# Design review: a minibinder for a DinB family protein

The target is a DinB family protein from Pseudomonadota.

Target sequence: MITAEYARQMTRYTRWQNTSLLTAADGLTDQARRQDRGAFFGSIAATLNHLLWGDRLWLCRLTGADMPNVGSLTASATEILEWDSYKSARATCDADLTTWAEALTDEDTSGDVHWHSFAMNRAFVTPRDIAIIHLFNHGTHHRGQVHAMLTAAGAKPDDTDLPFMPVV

Starting binder sequence: SHYLSPEEQEEAVEKKVAKLDKKIEKLDKKAEKLEAKADKRMAKNYGPGGKGSYADMMKDVQKVMKKLRPIKAQILDLQMERSGAYSQ

Predicted structure:
């Protein structure tokens, strides 16, 4: 129920928002990024880590690539706590998302994704369009949590409204 | 403060780094044990034949994360201290 252009547009939005949030977070101290602020994963850093973890995992599932070297769901929020290393891994993942979306055809948005949950030790079958929507929806959800924590900390991320996304 | 020779300065740094490495190793093992135990419980409770709901699973994830975060933060702080020893 989606097109390849939907995925390309949402990837551009994802990169804009990730850049916005990382720029705002870069202006904080390491302690401020790790401070428990009551979010589901506690802190800005933990929520960003979980988001990156999810993006890498779902991209692997969508492309059929070999499983990336990522930890379990229970460790997802603490995978890359060193800030410069996190920023580097986020940038790499965003480039990989772009490569995937640019190569995507409308036919590639149909069919099923066969995947394994390591947390549940179970195989699942998910419609491919639902898996693609989930990648972007999961991202927006957790970026919303990060945005709220950043503004509470006095940081100023960019606007979030898709119609006003800057043209690169 | 004492005037140390270049050799004595290098030896002091190596000794400090060795102590930090032992602390990091102990914490790494603690985190690994917690992660492995949590993963085993997750597969049992939420895998085939498991009784847990998705909501129960996410509560378990949050509980484990609350235990892991301080351990991982402490490891990071020690790693930064270790790196800084070569700058002194």
């Amino acid at each position: 129920m989606i097109t390849a252009e939907y995925a390309r547009q949402m990837t551009r939005y994802t990169r804009w928002q990730n850049t916005s949030l990382l720029t705002a977070a870069d202006g904080l101290t390491d302690q401020a990024r790790r401070q428990d602020r009551g979010a589901f994963f506690g802190s800005i850093a933990a929520t960003l880590n979980h988001l990156l973890w999810g993006d890498r995992l779902w991209l692997c599932r969508l492309t059929g690539a070999d499983m990336p070297n990522v930890g379990s769901l229970t460790a997802s929020a603490t995978e890359i706590l060193e800030w410069d290393s996190y920023k580097s891994a986020r940038a790499t993942c965003d480039a990989d998302l772009t490569t995937w979306a640019e190569a995507l055809t409308d036919e590639d948005t149909s069919g099923d994704v066969h995947w394994h949950s390591f947390a549940m030790n179970r195989a699942f079958v998910t419609p491919r369009d639902i898996a693609i929507i989930h990648l972007f929806n999961h991202g927006t959800h957790h970026r919303g949590q990060v945005h709220a924590m950043l503004t509470a900390a006095g940081a100023k991320p960019d606007d979030t409204d898709l119609p006003f996304m800057p043209v690169v | 403060s004492h005037y140390l020779s270049p050799e004595e300065q290098e030896e002091a740094v190596e000794k400090k780094v060795a102590k930090l490495d032992k602390k990091i190793e102990k914490l790494d093992k603690k985190a690994e044990k917690l992660e492995a135990k949590a993963d085993k419980r997750m597969a049992k409770n939420y895998g085939p034949g498991g009784k847990g709901s998705y909501a129960d699973m996410m509560k378990d994830v949050q509980k484990v994360m609350k235990k892991l975060r301080p351990i991982k933060a402490q490891i990071l702080d020690l790693q930064m201290e270790r790196s800084g020893a070569y700058s002194q």

All structures and binding effects here are computed predictions, not experimental measurements.

## The target loop around D36 and F40

Round 1 makes the edit R69S in the binder's second helix, where R69 forms a salt bridge with target D36 and rests against target T78. Applied to this binder, R69S yields predicted binding about equal to that of the running best, which remains the starting design. The serine loses the salt bridge and only grazes T78, suggesting that this charge pair contributes little.

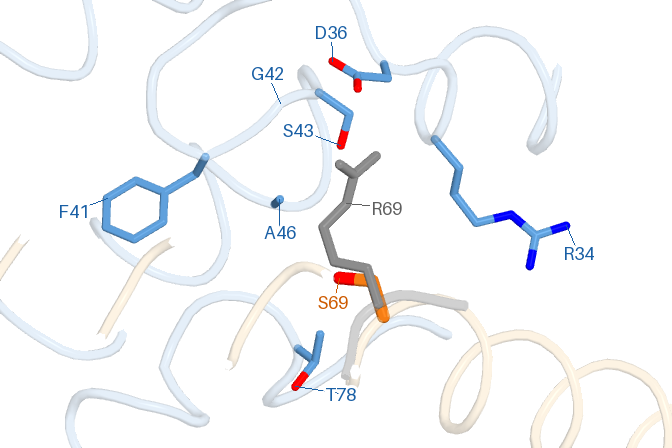
Binder edit R69S, with the old side chain in gray, the new one in orange and target residues, including D36, F41 and T78, in blue. These views use one predicted model apiece and draw its polar contacts as dashes; some don't hold up in repeat predictions, and the text doesn't count them.

Round 2 tries R69K, replacing the same arginine beside target D36 and T78. The variant is predicted to associate about as readily as the running best and is not kept. The lysine still lies against T78 and exchanges the salt bridge for a hydrogen bond to the backbone of target F41. With arginine, lysine and serine faring alike, neither length nor charge seems decisive here.

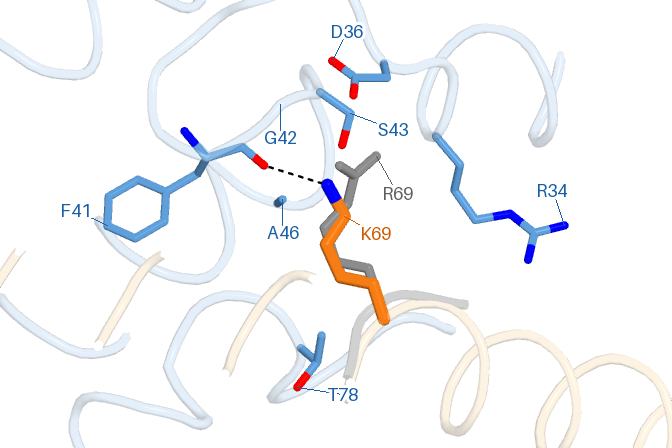
Binder edit R69K beside target D36, F41 and T78.

Round 3 introduces Q62E in the second helix. Binder Q62 lies against target F40 and hydrogen bonds to its backbone. Basically, Q62E pushes predicted binding far downward, and it is dropped. The variant cannot be placed reliably on the target, so its contacts are unknown. Glutamate has nearly the shape of glutamine but is charged and lacks the amide donor, so it plausibly cannot serve the F40 backbone in the same way.

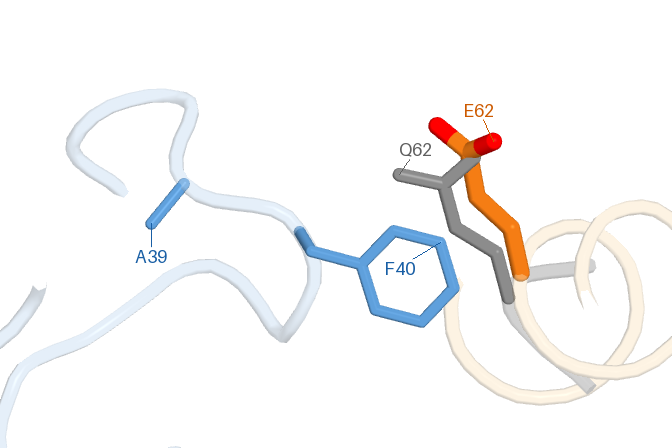
Binder edit Q62E beside target A39 and F40.

## The patch at target L81 and E82

Round 4 combines R69A/L76R in the second helix. Binder R69 contacts target D36 and T78, while binder L76 sits against target L81 and E82. The binder bearing R69A/L76R is predicted to engage the target less tightly than the running best does, and the pair is set aside.

The alanine scarcely reaches T78, and the new arginine touches E82 but not L81. Elsewhere, binder K72 gains a hydrogen bond to T78, and binder E35 loses contact with target A75. Thinner packing may account for the decline, but neither edit can be singled out.

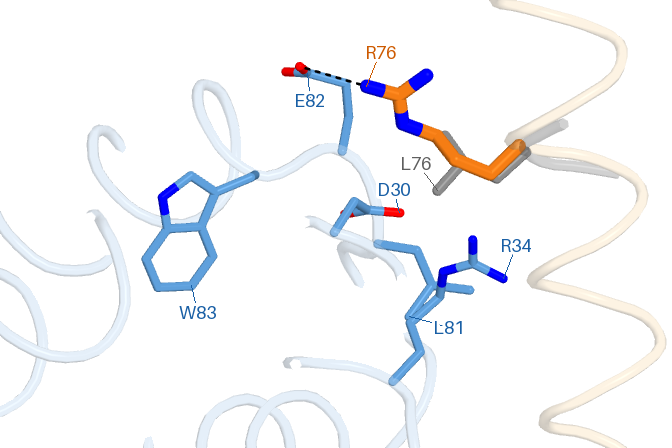
Binder edit L76R among target D30, R34, L81 and E82.

Round 5 tests Q62A/L76M, changing the glutamine bonded to target F40 and the leucine against target L81 and E82. By prediction, this variant should bind far less tightly than the running best, and it is discarded. No dependable bound arrangement emerges. Alanine cannot make the side-chain hydrogen bond to F40, an explanation that agrees with Q62E, although L76M may contribute.

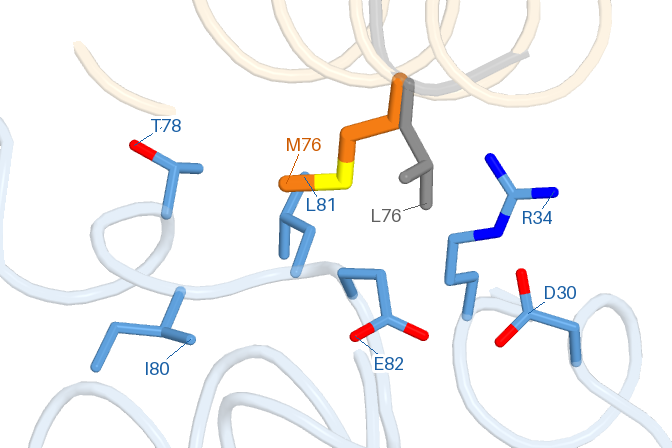
Binder edit L76M near target R34, L81 and E82, with the variant laid onto the earlier design's pose.

Round 6 makes A38M/M58T/L76M. Binder A38, in the first helix, touches target T74; in the second helix, M58 touches target F40 and L76 touches target L81 and E82. Together these edits yield a far looser predicted binder, and none is carried forward. The binding geometry is again uncertain. Methionine might crowd T74, and threonine might cover F40 poorly. L76M occurs in both this round and the previous one, but always with other edits, so its own effect is unresolved.

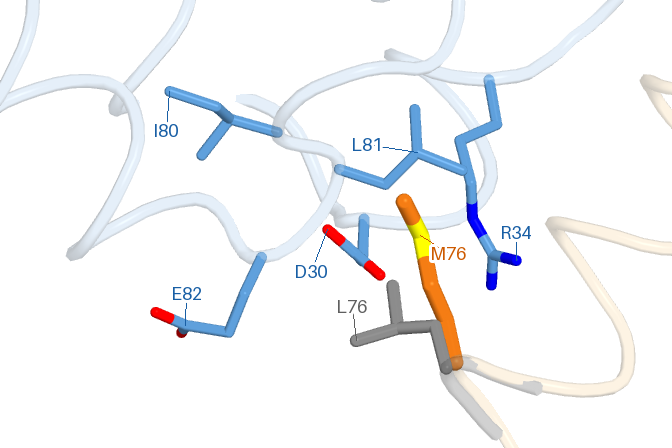
Binder edit L76M near target D30, L81 and E82, with the triple variant superimposed on the earlier design's pose.

## Target T74, A75 and the M120 loop

Round 7 applies A38P alone, at the binder alanine that sits against target T74. The variant is expected to associate less readily than the running best, so alanine stays. The proline makes no lasting target contact, binder D39 loses its hydrogen bonds to target S72 and T74, and binder M42 comes away from T74. Proline lacks the backbone NH that a helix uses, and a local distortion would explain why its neighbors suffer too.

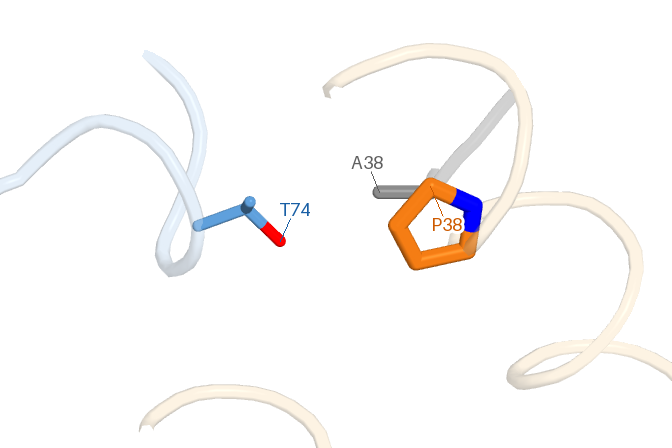
Binder edit A38P opposite target T74.

Round 8 brings in A38S/Y46R/V61T. In the binder's first helix, A38 touches target T74 and Y46 touches target M120; in the second, V61 meets target L73 and T74. In short, the combination pushes predicted binding downward, and it is not retained.

The serine keeps contact with T74 and hydrogen bonds to it, and the arginine still reaches M120, but the threonine only brushes L73 and T74. Binder D39 loses its bond to T74, while binder M42 and M57 lose their packing against T74 and M120, respectively. More polar side chains may suit these close-packed sites poorly, though the round does not separate the edits.

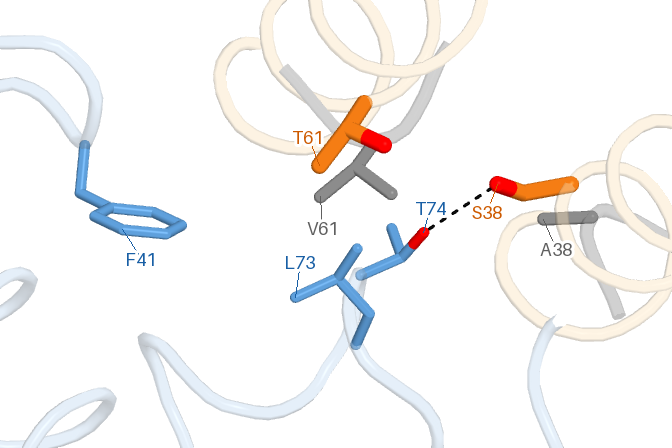
Binder edits V61T and A38S around target F41, L73 and T74.

Round 9 pairs E35V/P48K. Binder E35, in the first helix, rests on target A75, and binder P48, in the connecting loop, rests on target R122. The binder bearing E35V/P48K is predicted to engage the target more tightly than the running best does, and it becomes the new running best.

The valine keeps the A75 contact, while the lysine only skims target M120 and R122. A nonpolar side chain may be a better neighbor than a carboxylate for alanine's methyl group. The contacts do not clearly explain the gain, however, and either edit could be responsible.

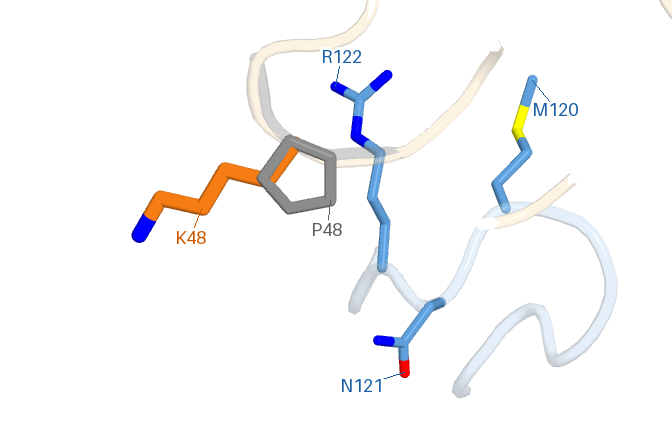
Binder edit P48K near target M120, N121 and R122.

## Target F41 and the stretch from S72 to T78

Round 10 makes M65Y in the second helix, where binder M65 lies against target F41. The M65Y variant should, as modelled, bind more tightly than the running best, and it is carried forward with E35V/P48K.

The tyrosine keeps the F41 contact, extends to target A46, A77 and T78, and hydrogen bonds to the F41 backbone. Binder V61 now reaches F41 as well, while binder R69 gives up a bond it had been making to that backbone. This single edit earns the credit, probably because a broad ring fills the space between two target segments while its hydroxyl satisfies a backbone polar group.

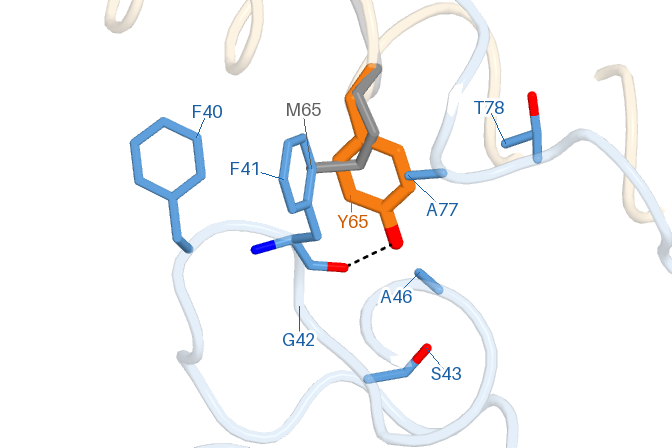
Binder edit M65Y among target F41, A46, A77 and T78.

Round 11 tries V64K next door, at a binder valine now in only marginal contact with target T74. Applied to this binder, V64K yields predicted binding roughly equivalent to the running best, so valine remains. The lysine and binder V35 both settle against T74, while binder M42 moves from T74 to target A119. The packing seems to be redistributed with little net benefit.

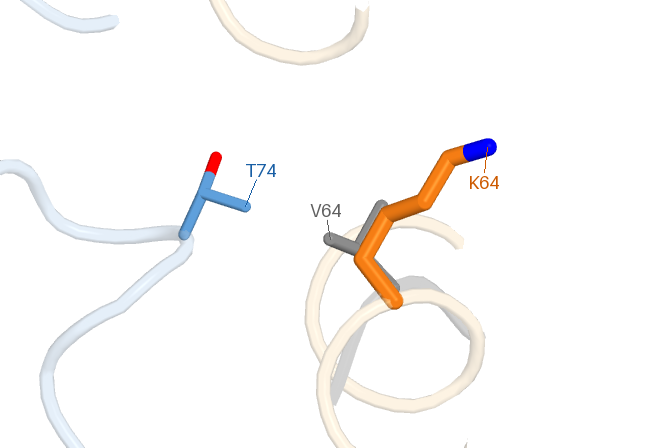
Binder edit V64K next to target T74.

Round 12 tests V35Y/G47D/K72L. Binder V35 touches target A75, binder G47 in the loop grazes target M120 and R122, and binder K72 in the second helix lies along target T78 and L81. The variant is predicted to associate far less readily than the running best and is dropped. There is no trustworthy complex from which to read contacts. Crowding by tyrosine, loss of glycine's flexibility and removal of lysine's charge are all possible causes.

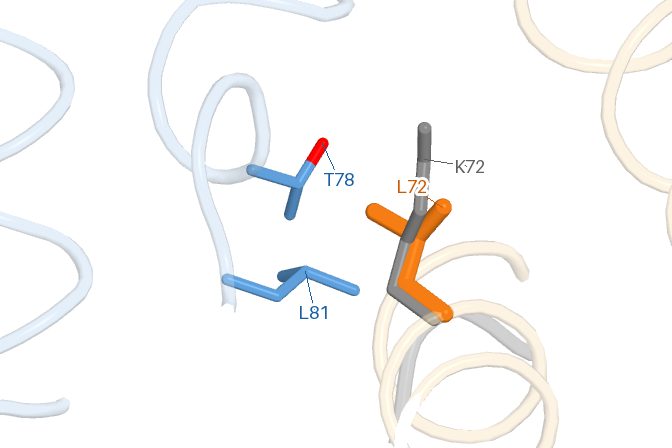
Binder edit K72L beside target T78 and L81, with the variant laid onto the earlier design's pose.

Round 13 introduces D39H in the first helix, where binder D39 hydrogen bonds to target S72 and T74. Basically, D39H pushes computed binding downward, and aspartate stays. The histidine turns instead to target F118, touching it and bonding to its backbone, and the backbone hydrogen bond between binder A43 and target A119 disappears. A compact carboxylate probably fits the serine and threonine hydroxyls better, and the F118 contact does not appear to compensate.

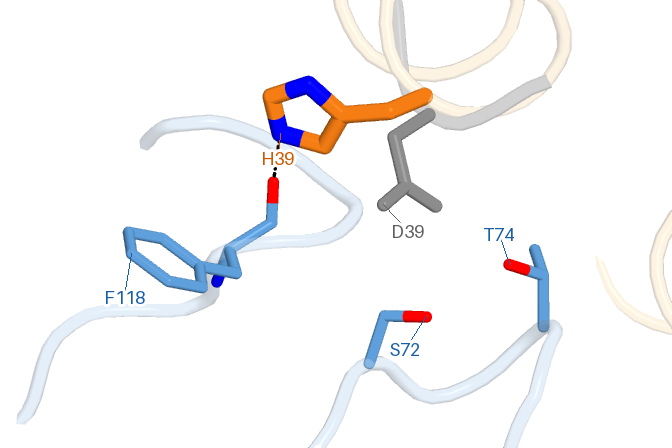
Binder edit D39H among target S72, T74 and F118.

## The edge at target R34 and the central contacts

Round 14 combines S1N/A73G/Q79L. Binder S1, at the N-terminus, and Q79, in the second helix, have no persistent target contact, while binder A73 in that helix just reaches target R34. The binder bearing S1N/A73G/Q79L is predicted to engage the target more tightly than the running best does, and all three edits are kept.

The asparagine still has no steady partner. The glycine backbone hydrogen bonds to R34, the leucine lies against target E82, and binder I75 gains contact with target L81. Removing a methyl group may let R34 approach the helix as leucine extends the packed surface, but the gain belongs to the set.

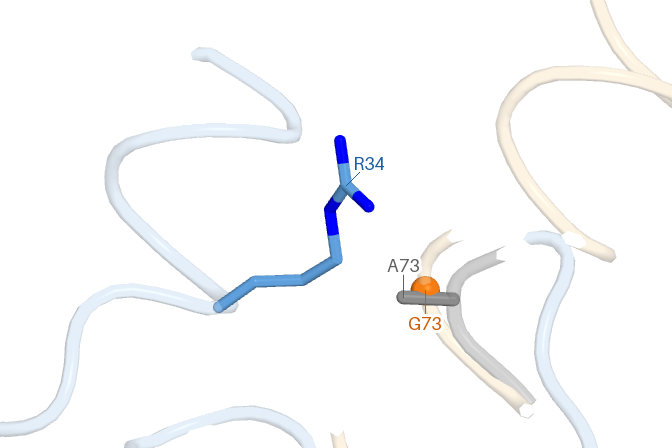
Binder edit A73G beside target R34.

Round 15 makes A36E/Y65M/K72R. Binder A36, in the first helix, has no regular target contact. Binder Y65 bonds to the target F41 backbone and touches target F41, A46, A77 and T78, and binder K72 lies along target T78 and L81. The variant should bind far less tightly than the running best, according to the prediction, and is discarded.

The glutamate finds no stable partner and the arginine keeps the lysine's contacts, but the methionine retains only packing with F41 and A77. Binder V61 loses F41, and binder R69 and G73 lose their hydrogen bonds with target R34. Given round 10, removing the tyrosine is a likely contributor, although the other edits may add to the drop.

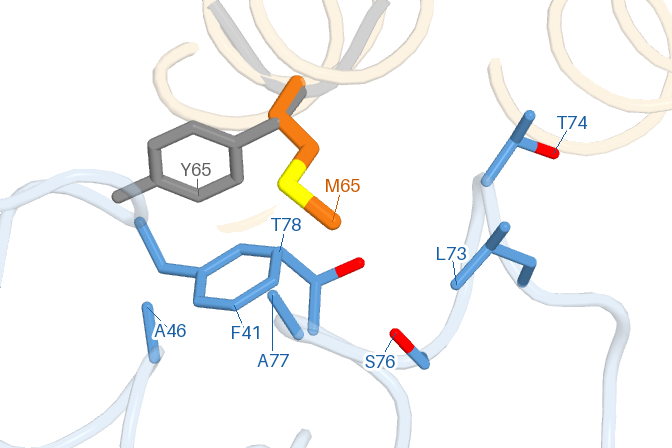
Binder edit Y65M among target F41, A46, A77 and T78.

Round 16 tries D39L/M42K in the first helix. Binder D39 bonds to target S72 and T74, and binder M42 presses against T74. Applied to this binder, the pair yields far looser predicted binding and is not kept. Its position on the target cannot be settled. Leucine cannot reproduce the aspartate's hydrogen bonds, which fits the result for D39H, and placing a charged lysine at a packing site may cost more still.

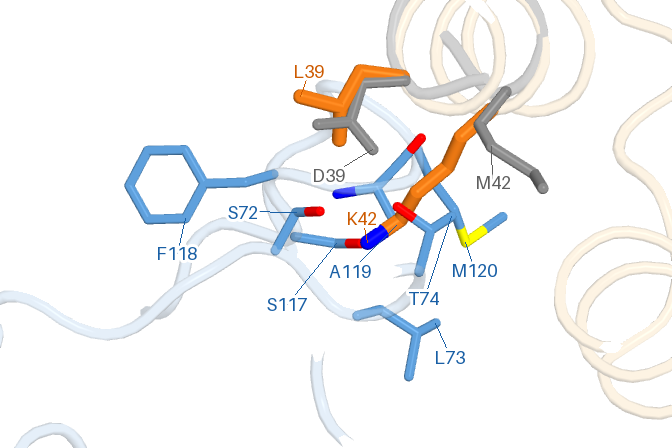
Binder edits D39L/M42K near target S72, T74, F118 and A119, with the variant superimposed on the earlier design's pose.

Round 17 applies L76R alone, with binder L76 now touching target R34, L81 and E82. The variant is predicted to associate about as readily as the running best, so leucine stays. The arginine keeps those contacts and adds a salt bridge to target D30 and a hydrogen bond to the L81 backbone. It also brings its positive charge close to R34, and binder G73 loses its bond to that residue, so gains and costs plausibly cancel. This cautions against blaming L76R alone for round 4, although the surrounding sequence has since changed.

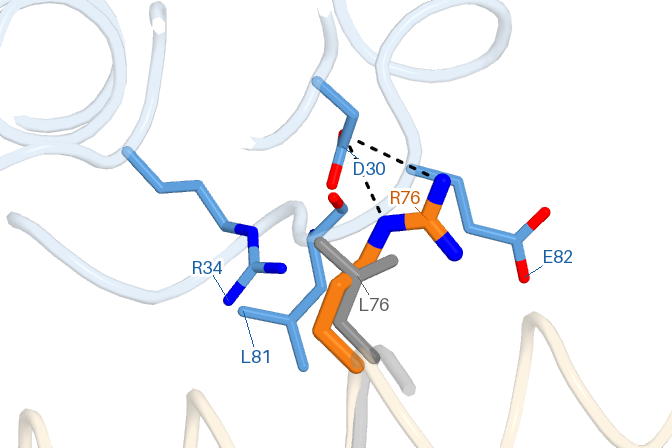
Binder edit L76R among target D30, R34, L81 and E82.

## The whole interface

The overall best design comes from round 14 and carries S1N/E35V/P48K/M65Y/A73G/Q79L. It is predicted to bind far better than the starting design, and its interface is modelled with confidence.

Final binder sequence: NHYLSPEEQEEAVEKKVAKLDKKIEKLDKKAEKLVAKADKRMAKNYGKGGKGSYADMMKDVQKVYKKLRPIKGQILDLLMERSGAYSQ

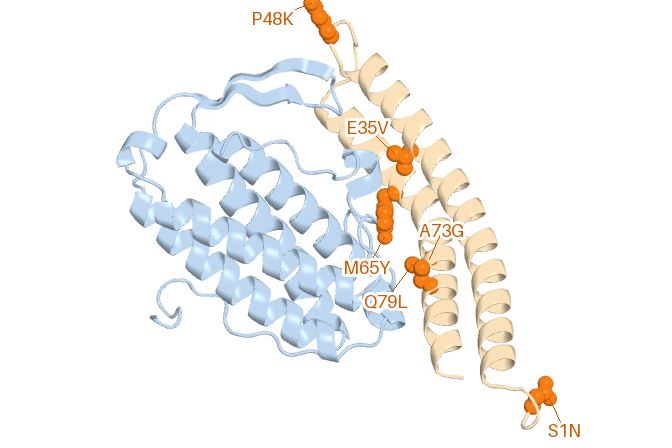
The final complex, with the target in pale blue, the binder in pale orange and side chains that differ from the start as orange spheres.

At target F40 and F41, the predictions favor side chains that both pack closely and hydrogen bond to the backbone: glutamine at binder position 62 and tyrosine at 65, with nonpolar M58 and V61 alongside. M65Y is the only gain traced to a single edit.

Around target S72 and T74, they favor an unbroken first helix with alanine at binder position 38, a short hydrogen-bond acceptor in D39, and methionine at 42. The best design also preserves the backbone bond from binder A43 to target A119 and sets binder V35 against target A75.

Toward target R34, L81 and E82, the favored binder has a small G73, a salt bridge from D77 to R34, and packing from K72, I75, L76 and L79. Support for V35, G73 and L79 comes only from combined edits. Binder positions 64, 69 and 76 tolerate the single replacements tried, without predicted gain.

The predictions argue against proline at binder position 38, histidine at 39 and glutamate at 62, and against combinations that remove D39, Q62 or Y65. They favor preserving these closely fitted hydrogen bonds and their surrounding packing over adding charge pairs at the edge.